Researcher: The target is the AbiEi antitoxin C-terminal domain-containing protein from Candidatus Firestonebacteria: MLKNEMNYILRNTATVFTIRELEMQLGMEKAGLLKRRLNYHVKTGDLYAPRRGVYSKDKKYDSFELAAKLYSPSYISFESVLSKEGVIFQRYPGIYIASYLRRTLEVDGREFNYRKLSEKILYNPSGVENTRGYAMAVKERAFLDMLYLNKRYQFDNIRGLDKEKLSALSALYQDSKLEKRLAEILGKKRGKEC

The starting nanobody, numbered sequentially, is: QVQLVESGGGSVQPGESLRLSCQASGRLFSFAAMAWYRQAPGKQRELVARIFANGTLNYGDSAWGRFTISRDNTRNTVYLQMTSLNVEDTAVYYCNGLLIYGIDDDEAKDYWGRGTQVTVSS

A model of the two together, with the target as the first chain:
């Protein structure tokens, strides 16, 4: 029996809903009927659709929440976290996400950049928080994610990074080149710049 | 590699409570939608409760108002607190982890535990 999809959506604290999530939540096994109902609500202006198969209450949905729901498992990381936390000074209009695939797409005028990490890294929960209804790396995890993919990446301000947390988290990557590069960055910023 | 191990099942009397636990290996847990299903003898497996990675909840009809699902990502564990049990709740309870791959890709991957028996009898 189909539950009322509008009642579910409007009472929910989430801002973004995928058709798959709604099917799982509402108990519908026939995707076509639910999708037709949702599309009708979009046509009447009662819902907004940032893209096909994705719905929101209005145009003011959380773009990080959207990023986390397009492809799963995933978490916000890289430039998105590093810029937000002041580790890099450049601001990027796109969103950067760690996930199981490499993909770039545009949704509602915003670029979403998925970068692939191996299962061993991607599924490790250390340094990934879910306090906002979507997964996001803490700055130390995002720093290491970036350094893992680009050993030569240039960071602007590492003074706020917790060195003990970096050391503990770095082990999850099992990458001696990462460990070497991390030591160079920490030593260079502390002991080699007299 | 994901392994799910249920515990906390057993025999109880009507009106009593049980707490089921499911421990996940491999640190997949924090990204998966986790669920409890049950299957009574001669019946189809049915959803009891689901908790998504973002904390969103979905309860099956049989669980509404009596059962509570929760998760502890630091312990890689999902719980099912069952109260006011009755004989119709007798079933094997299965832990499930669902990995949702993508909006335009239907390669979702499920993981299942071996189940734990709950028996409610007077």

Modeller: All structures and binding outcomes here are predicted rather than measured.

Researcher: How does the binder with tyrosine 101 to isoleucine and aspartate 104 to tryptophan, both in CDR3, rank against the start?

Modeller: The start is predicted to bind more strongly and remains the current lead. Neither docks convincingly, so contacts cannot explain why.

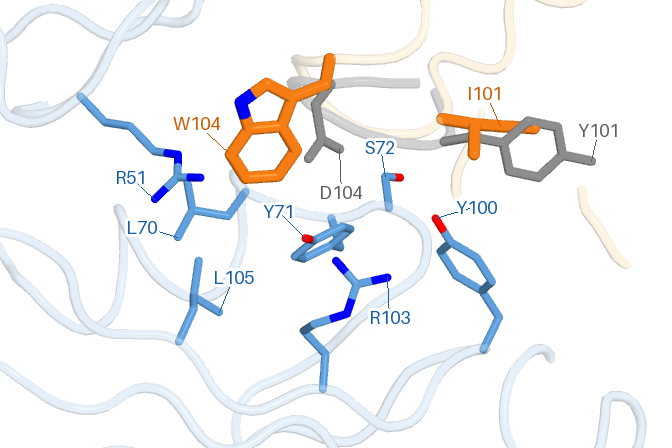
Tyrosine 101 to isoleucine and aspartate 104 to tryptophan, with old side chains gray, new ones orange, and target residues including Tyr71 and Tyr100 blue. Dashes in these pictures mark polar contacts in a single prediction; the text goes by what most predictions agree on, which may be fewer bonds.

Researcher: What do isoleucine 100 to asparagine and glutamate 107 to arginine do to binding?

Modeller: They strengthen predicted binding, and both carry forward. A credible pose emerges, with binder Asn100 resting against target Tyr100 and hydrogen-bonding to target Tyr123. Binder Arg107 lies near the similarly charged target Arg103, a possible drawback, but neither replacement is isolated.

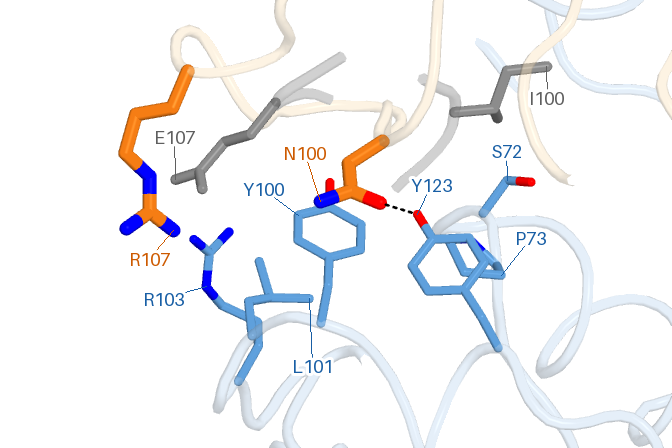
Isoleucine 100 to asparagine and glutamate 107 to arginine near target Tyr100, Arg103 and Tyr123, with the old binder overlaid on the new pose.

Researcher: Is combining asparagine 58 to lysine, leucine 99 to isoleucine, asparagine 100 to glycine and isoleucine 103 to valine an improvement?

Modeller: No, a predicted step backward, without a reliable pose. In the current lead, CDR2's Asn58 hydrogen-bonds to the target backbone at Met24 and Gln25, while the three CDR3 residues touch target Tyr123, Tyr100 and a patch around Leu70, respectively. Any of these could matter.

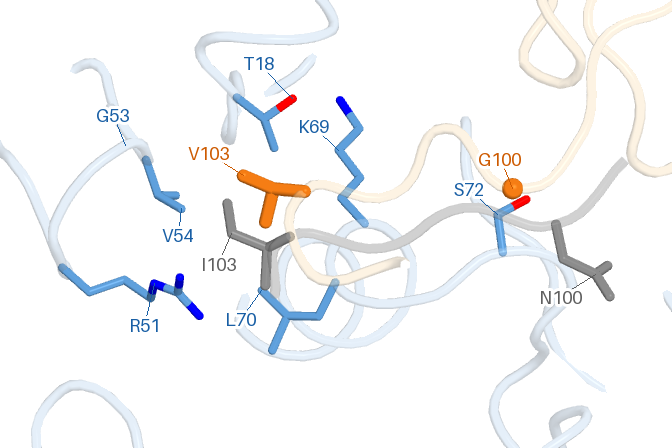
Isoleucine 103 to valine and asparagine 100 to glycine, with target Arg51, Val54 and Leu70.

Researcher: Does predicted binding get better or worse with leucine 98 to arginine and tyrosine 101 to asparagine?

Modeller: Worse, by prediction, and the placement becomes uncertain. Both original residues contact target Met24, and binder Tyr101 also meets target Arg20 and Ser72. More polar side chains may suit that methionine poorly.

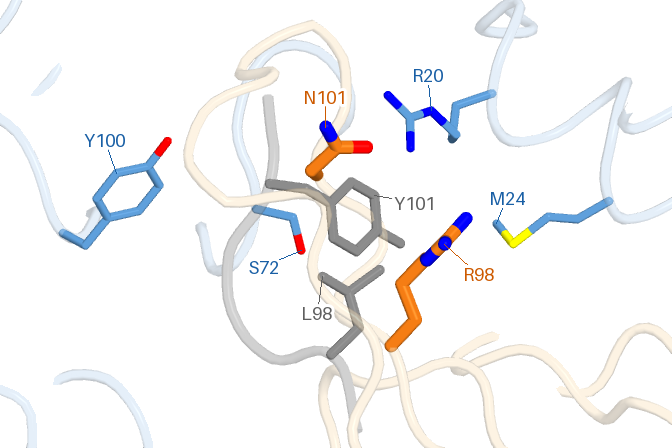
Leucine 98 to arginine and tyrosine 101 to asparagine, with target Arg20, Met24 and Ser72.

Researcher: Should I expect a boost from arginine 27 to glutamine and glycine 102 to tyrosine?

Modeller: No, expect a steep decline, with no dependable pose. CDR1's Arg27 only grazes target Lys120, whereas binder Gly102 hydrogen-bonds through its backbone to target Tyr100. A bulky ring might distort that loop, though the effects are not separated.

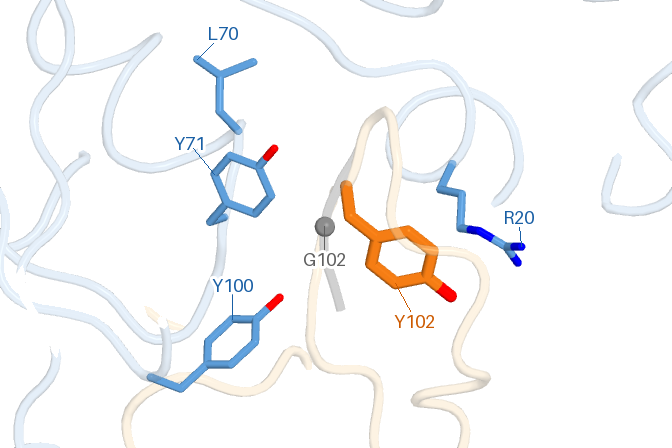
Glycine 102 to tyrosine, with target Arg20, Tyr71 and Tyr100.

Researcher: Are leucine 28 to methionine and asparagine 100 to threonine expected to favor binding or disfavor it?

Modeller: Neither, the prediction suggests, so the current lead stays. The pose shifts: binder position 28 goes from lying against target Glu119 and Tyr123 to brushing the latter, and position 100 trades target Tyr100 and Tyr123 for Arg20. New contacts with target Pro73 may compensate.

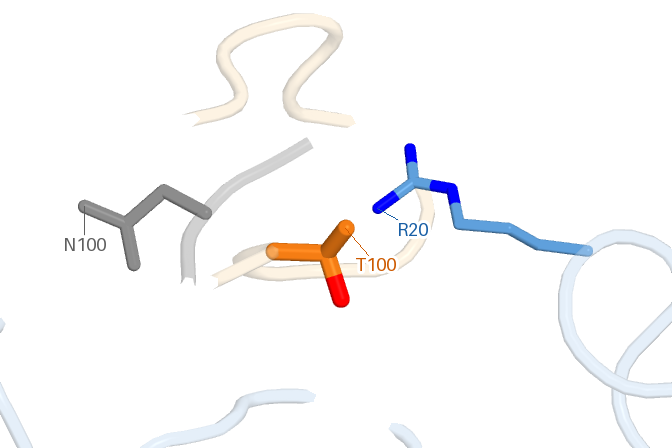
Asparagine 100 to threonine beside target Arg20, with the old binder overlaid on the new pose.

Researcher: Which is predicted to bind more strongly, the current lead or a variant with phenylalanine 31 to tyrosine, tyrosine 59 to methionine, tyrosine 101 to glutamine and aspartate 105 to valine?

Modeller: The current lead, as modelled. The variant cannot be placed reliably. Binder Tyr59 has no lasting contact, so likelier causes are disturbing Phe31 against target Tyr123, removing the Tyr101 ring, or losing Asp105's hydrogen bond to target Tyr100.

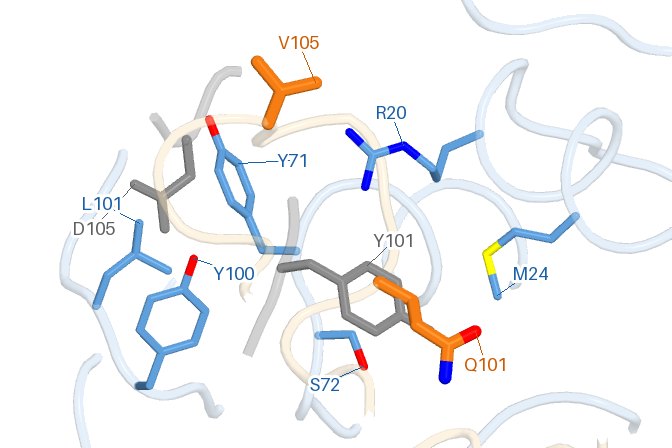
Tyrosine 101 to glutamine and aspartate 105 to valine, with target Arg20, Met24 and Tyr100.

Researcher: What happens with isoleucine 103 to serine and arginine 107 back to glutamate?

Modeller: Predicted binding weakens, and no clear pose remains. Glutamate should relieve repulsion from target Arg103, so suspicion falls on serine, probably too small and polar to cover target Val54 and Leu70 as isoleucine does.

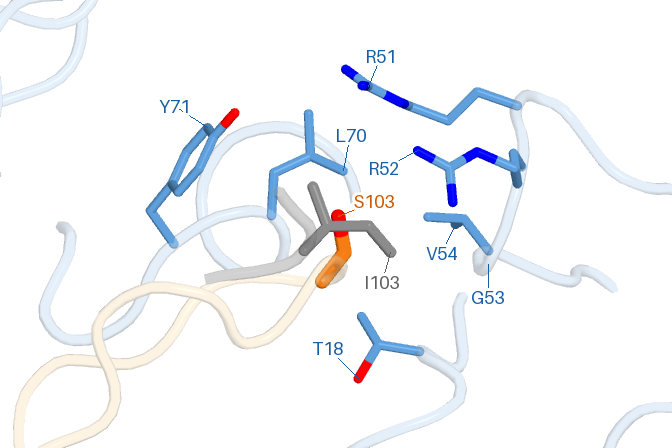
Isoleucine 103 to serine, with target Arg51, Val54 and Leu70.

Researcher: Do phenylalanine 29 to serine and serine 30 to isoleucine, in CDR1, improve on the current lead?

Modeller: Yes, a large predicted improvement, and both are kept. Neither old residue holds a steady contact. Now Ser29 hydrogen-bonds to target Asn130, and Ile30 lies against target Pro73 and Tyr123, rings that suit a hydrophobic partner. The pose shifts, so binder Val2 and Arg27 engage Tyr123 as binder Leu28 and Phe31 leave it.

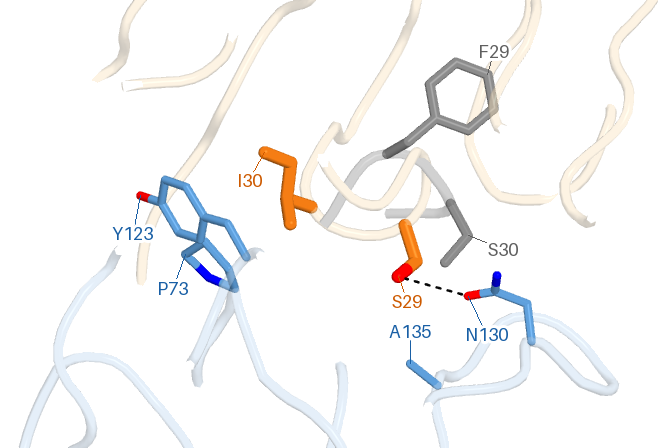
Phenylalanine 29 to serine and serine 30 to isoleucine near target Pro73, Tyr123 and Asn130, with the old binder overlaid on the new pose.

Researcher: Is modelled binding better or worse with arginine 27 to alanine and threonine 56 to serine?

Modeller: Most likely neither, by prediction, so they are not adopted. Alanine makes fewer contacts but retains the backbone hydrogen bond with target Tyr123, and serine's hydroxyl still bonds to target Tyr8. Those preserved links may be enough.

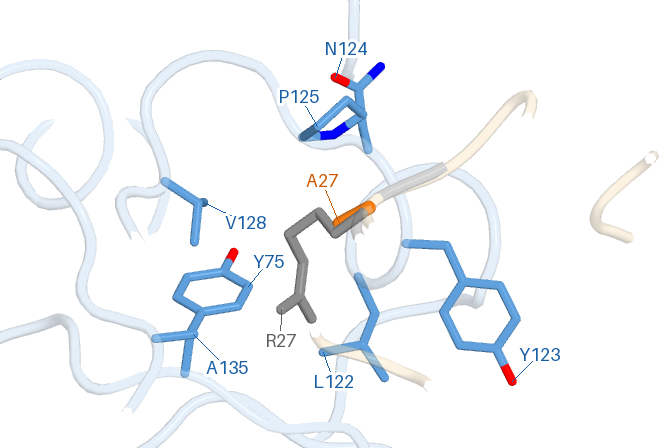
Arginine 27 to alanine, with target Leu122, Tyr123 and Pro125.

Researcher: Should I expect isoleucine 103 to leucine and aspartate 105 to serine to boost binding?

Modeller: No, expect a decline. Both positions keep their backbone hydrogen bonds, to target Leu70 and Arg20 respectively, so local contacts explain little. Elsewhere, binder Leu99 leaves target Tyr123 and binder Asn100 loses a hydrogen bond to Arg20, which may contribute.

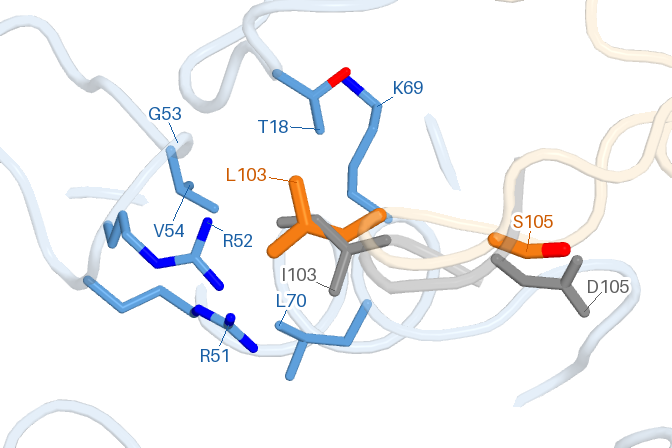
Isoleucine 103 to leucine and aspartate 105 to serine, with target Thr18, Val54 and Leu70.

Researcher: Do phenylalanine 52 to tryptophan, asparagine 58 to serine, tyrosine 101 to asparagine and tyrosine 111 to arginine favor computed binding?

Modeller: They strongly disfavor it in the prediction, leaving no trustworthy pose. Binder Asn58 and Tyr111 only skim the target, while Phe52 sits against target Met24 and Gln25, and Tyr101 against target Tyr100. Altering those two binder rings is the likelier cause.

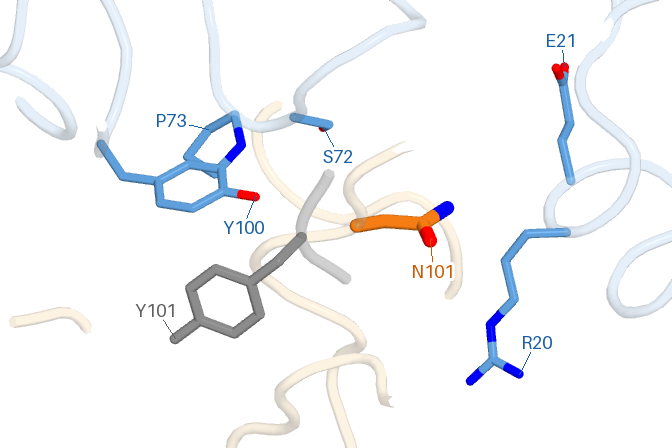
Tyrosine 101 to asparagine, with target Arg20, Pro73 and Tyr100.

Researcher: How does a variant with phenylalanine 52 to threonine, leucine 99 to isoleucine, asparagine 100 to leucine and alanine 108 to lysine rank?

Modeller: It is predicted to be stronger and becomes the current lead. Thr52 keeps phenylalanine's contacts and adds a hydrogen bond to target Gln25. Ile99 still covers target Pro73 and Tyr123. Leu100 loses a hydrogen bond but stays against target Arg20, which position 108 still only grazes. Binder Arg27 also gains contacts with target Ser74 and Tyr75, so credit cannot go to one replacement.

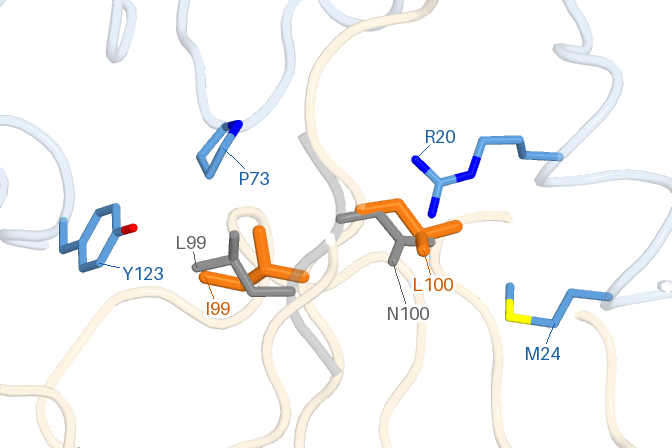
Leucine 99 to isoleucine and asparagine 100 to leucine, with target Arg20, Pro73 and Tyr123.

Researcher: What do isoleucine 99 to glutamate and leucine 100 to isoleucine do?

Modeller: They weaken modelled binding. Glu99 swaps nonpolar contact with target Tyr123 for a hydrogen bond, and placing a charge beside target Pro73 may be costly. Ile100 still meets target Arg20, but binder Arg27 loses its newly gained contacts.

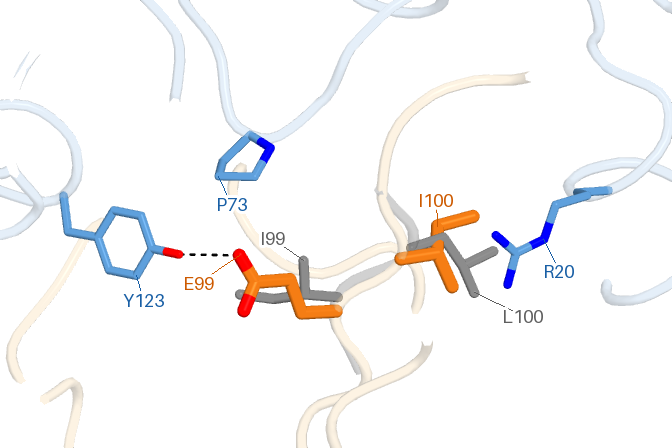
Isoleucine 99 to glutamate and leucine 100 to isoleucine, with target Arg20, Pro73 and Tyr123.

Researcher: Is glycine 102 to arginine with isoleucine 103 to methionine an improvement?

Modeller: No, a predicted setback. Binder Arg102 gives up glycine's hydrogen bond to target Tyr100 for one to target Arg20, and may be repelled by target Arg103. Binder Met103 loses target Arg51 and the backbone bond with target Leu70, while binder Asp104 lets go of target Tyr71.

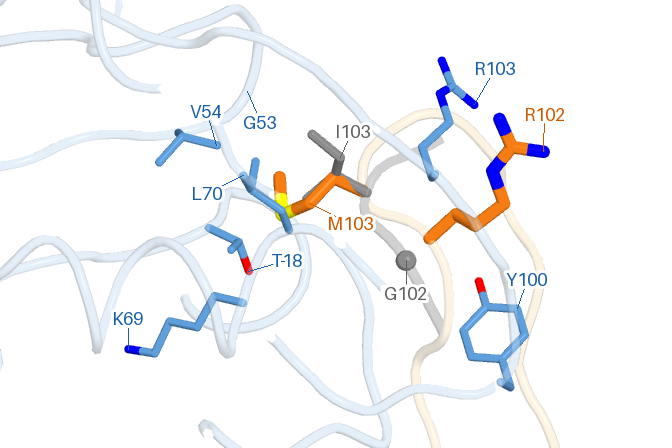
Glycine 102 to arginine and isoleucine 103 to methionine, with target Leu70, Tyr100 and Arg103.

Researcher: Which design is best overall?

Modeller: The one carrying Ser29, Ile30, Thr52, Ile99, Leu100, Arg107 and Lys108, predicted to bind far better than the start: QVQLVESGGGSVQPGESLRLSCQASGRLSIFAAMAWYRQAPGKQRELVARITANGTLNYGDSAWGRFTISRDNTRNTVYLQMTSLNVEDTAVYYCNGLILYGIDDDRKKDYWGRGTQVTVSS

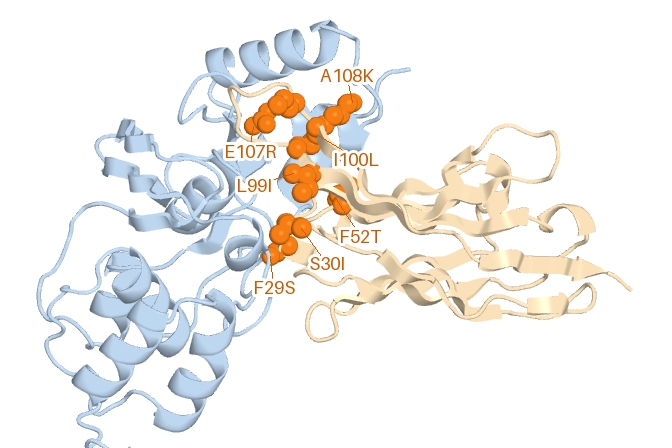
The final complex, with the target pale blue, the binder pale orange and side chains that differ from the start as orange spheres.

Researcher: What does this target want from a binder?

Modeller: The predictions favor hydrophobic side chains at binder positions 30 and 99, against target Pro73 and Tyr123, supported by a backbone hydrogen bond from position 27. In CDR2, they favor small polar residues at 52, 54 and 56, facing target Tyr8, Glu21 and Gln25. In CDR3, they favor Tyr101 and Gly102 beside target Tyr100, Ile103 on the patch around target Leu70, and Asp104 paired with target Arg103. Binder position 100 appears more tolerant.

Because replacements come in groups, these individual preferences are inferences. The predictions argue against losing the binder's ring at 101, adding bulk at 102, putting glutamate at 99, or exchanging Ile103 even for a similar hydrophobic residue.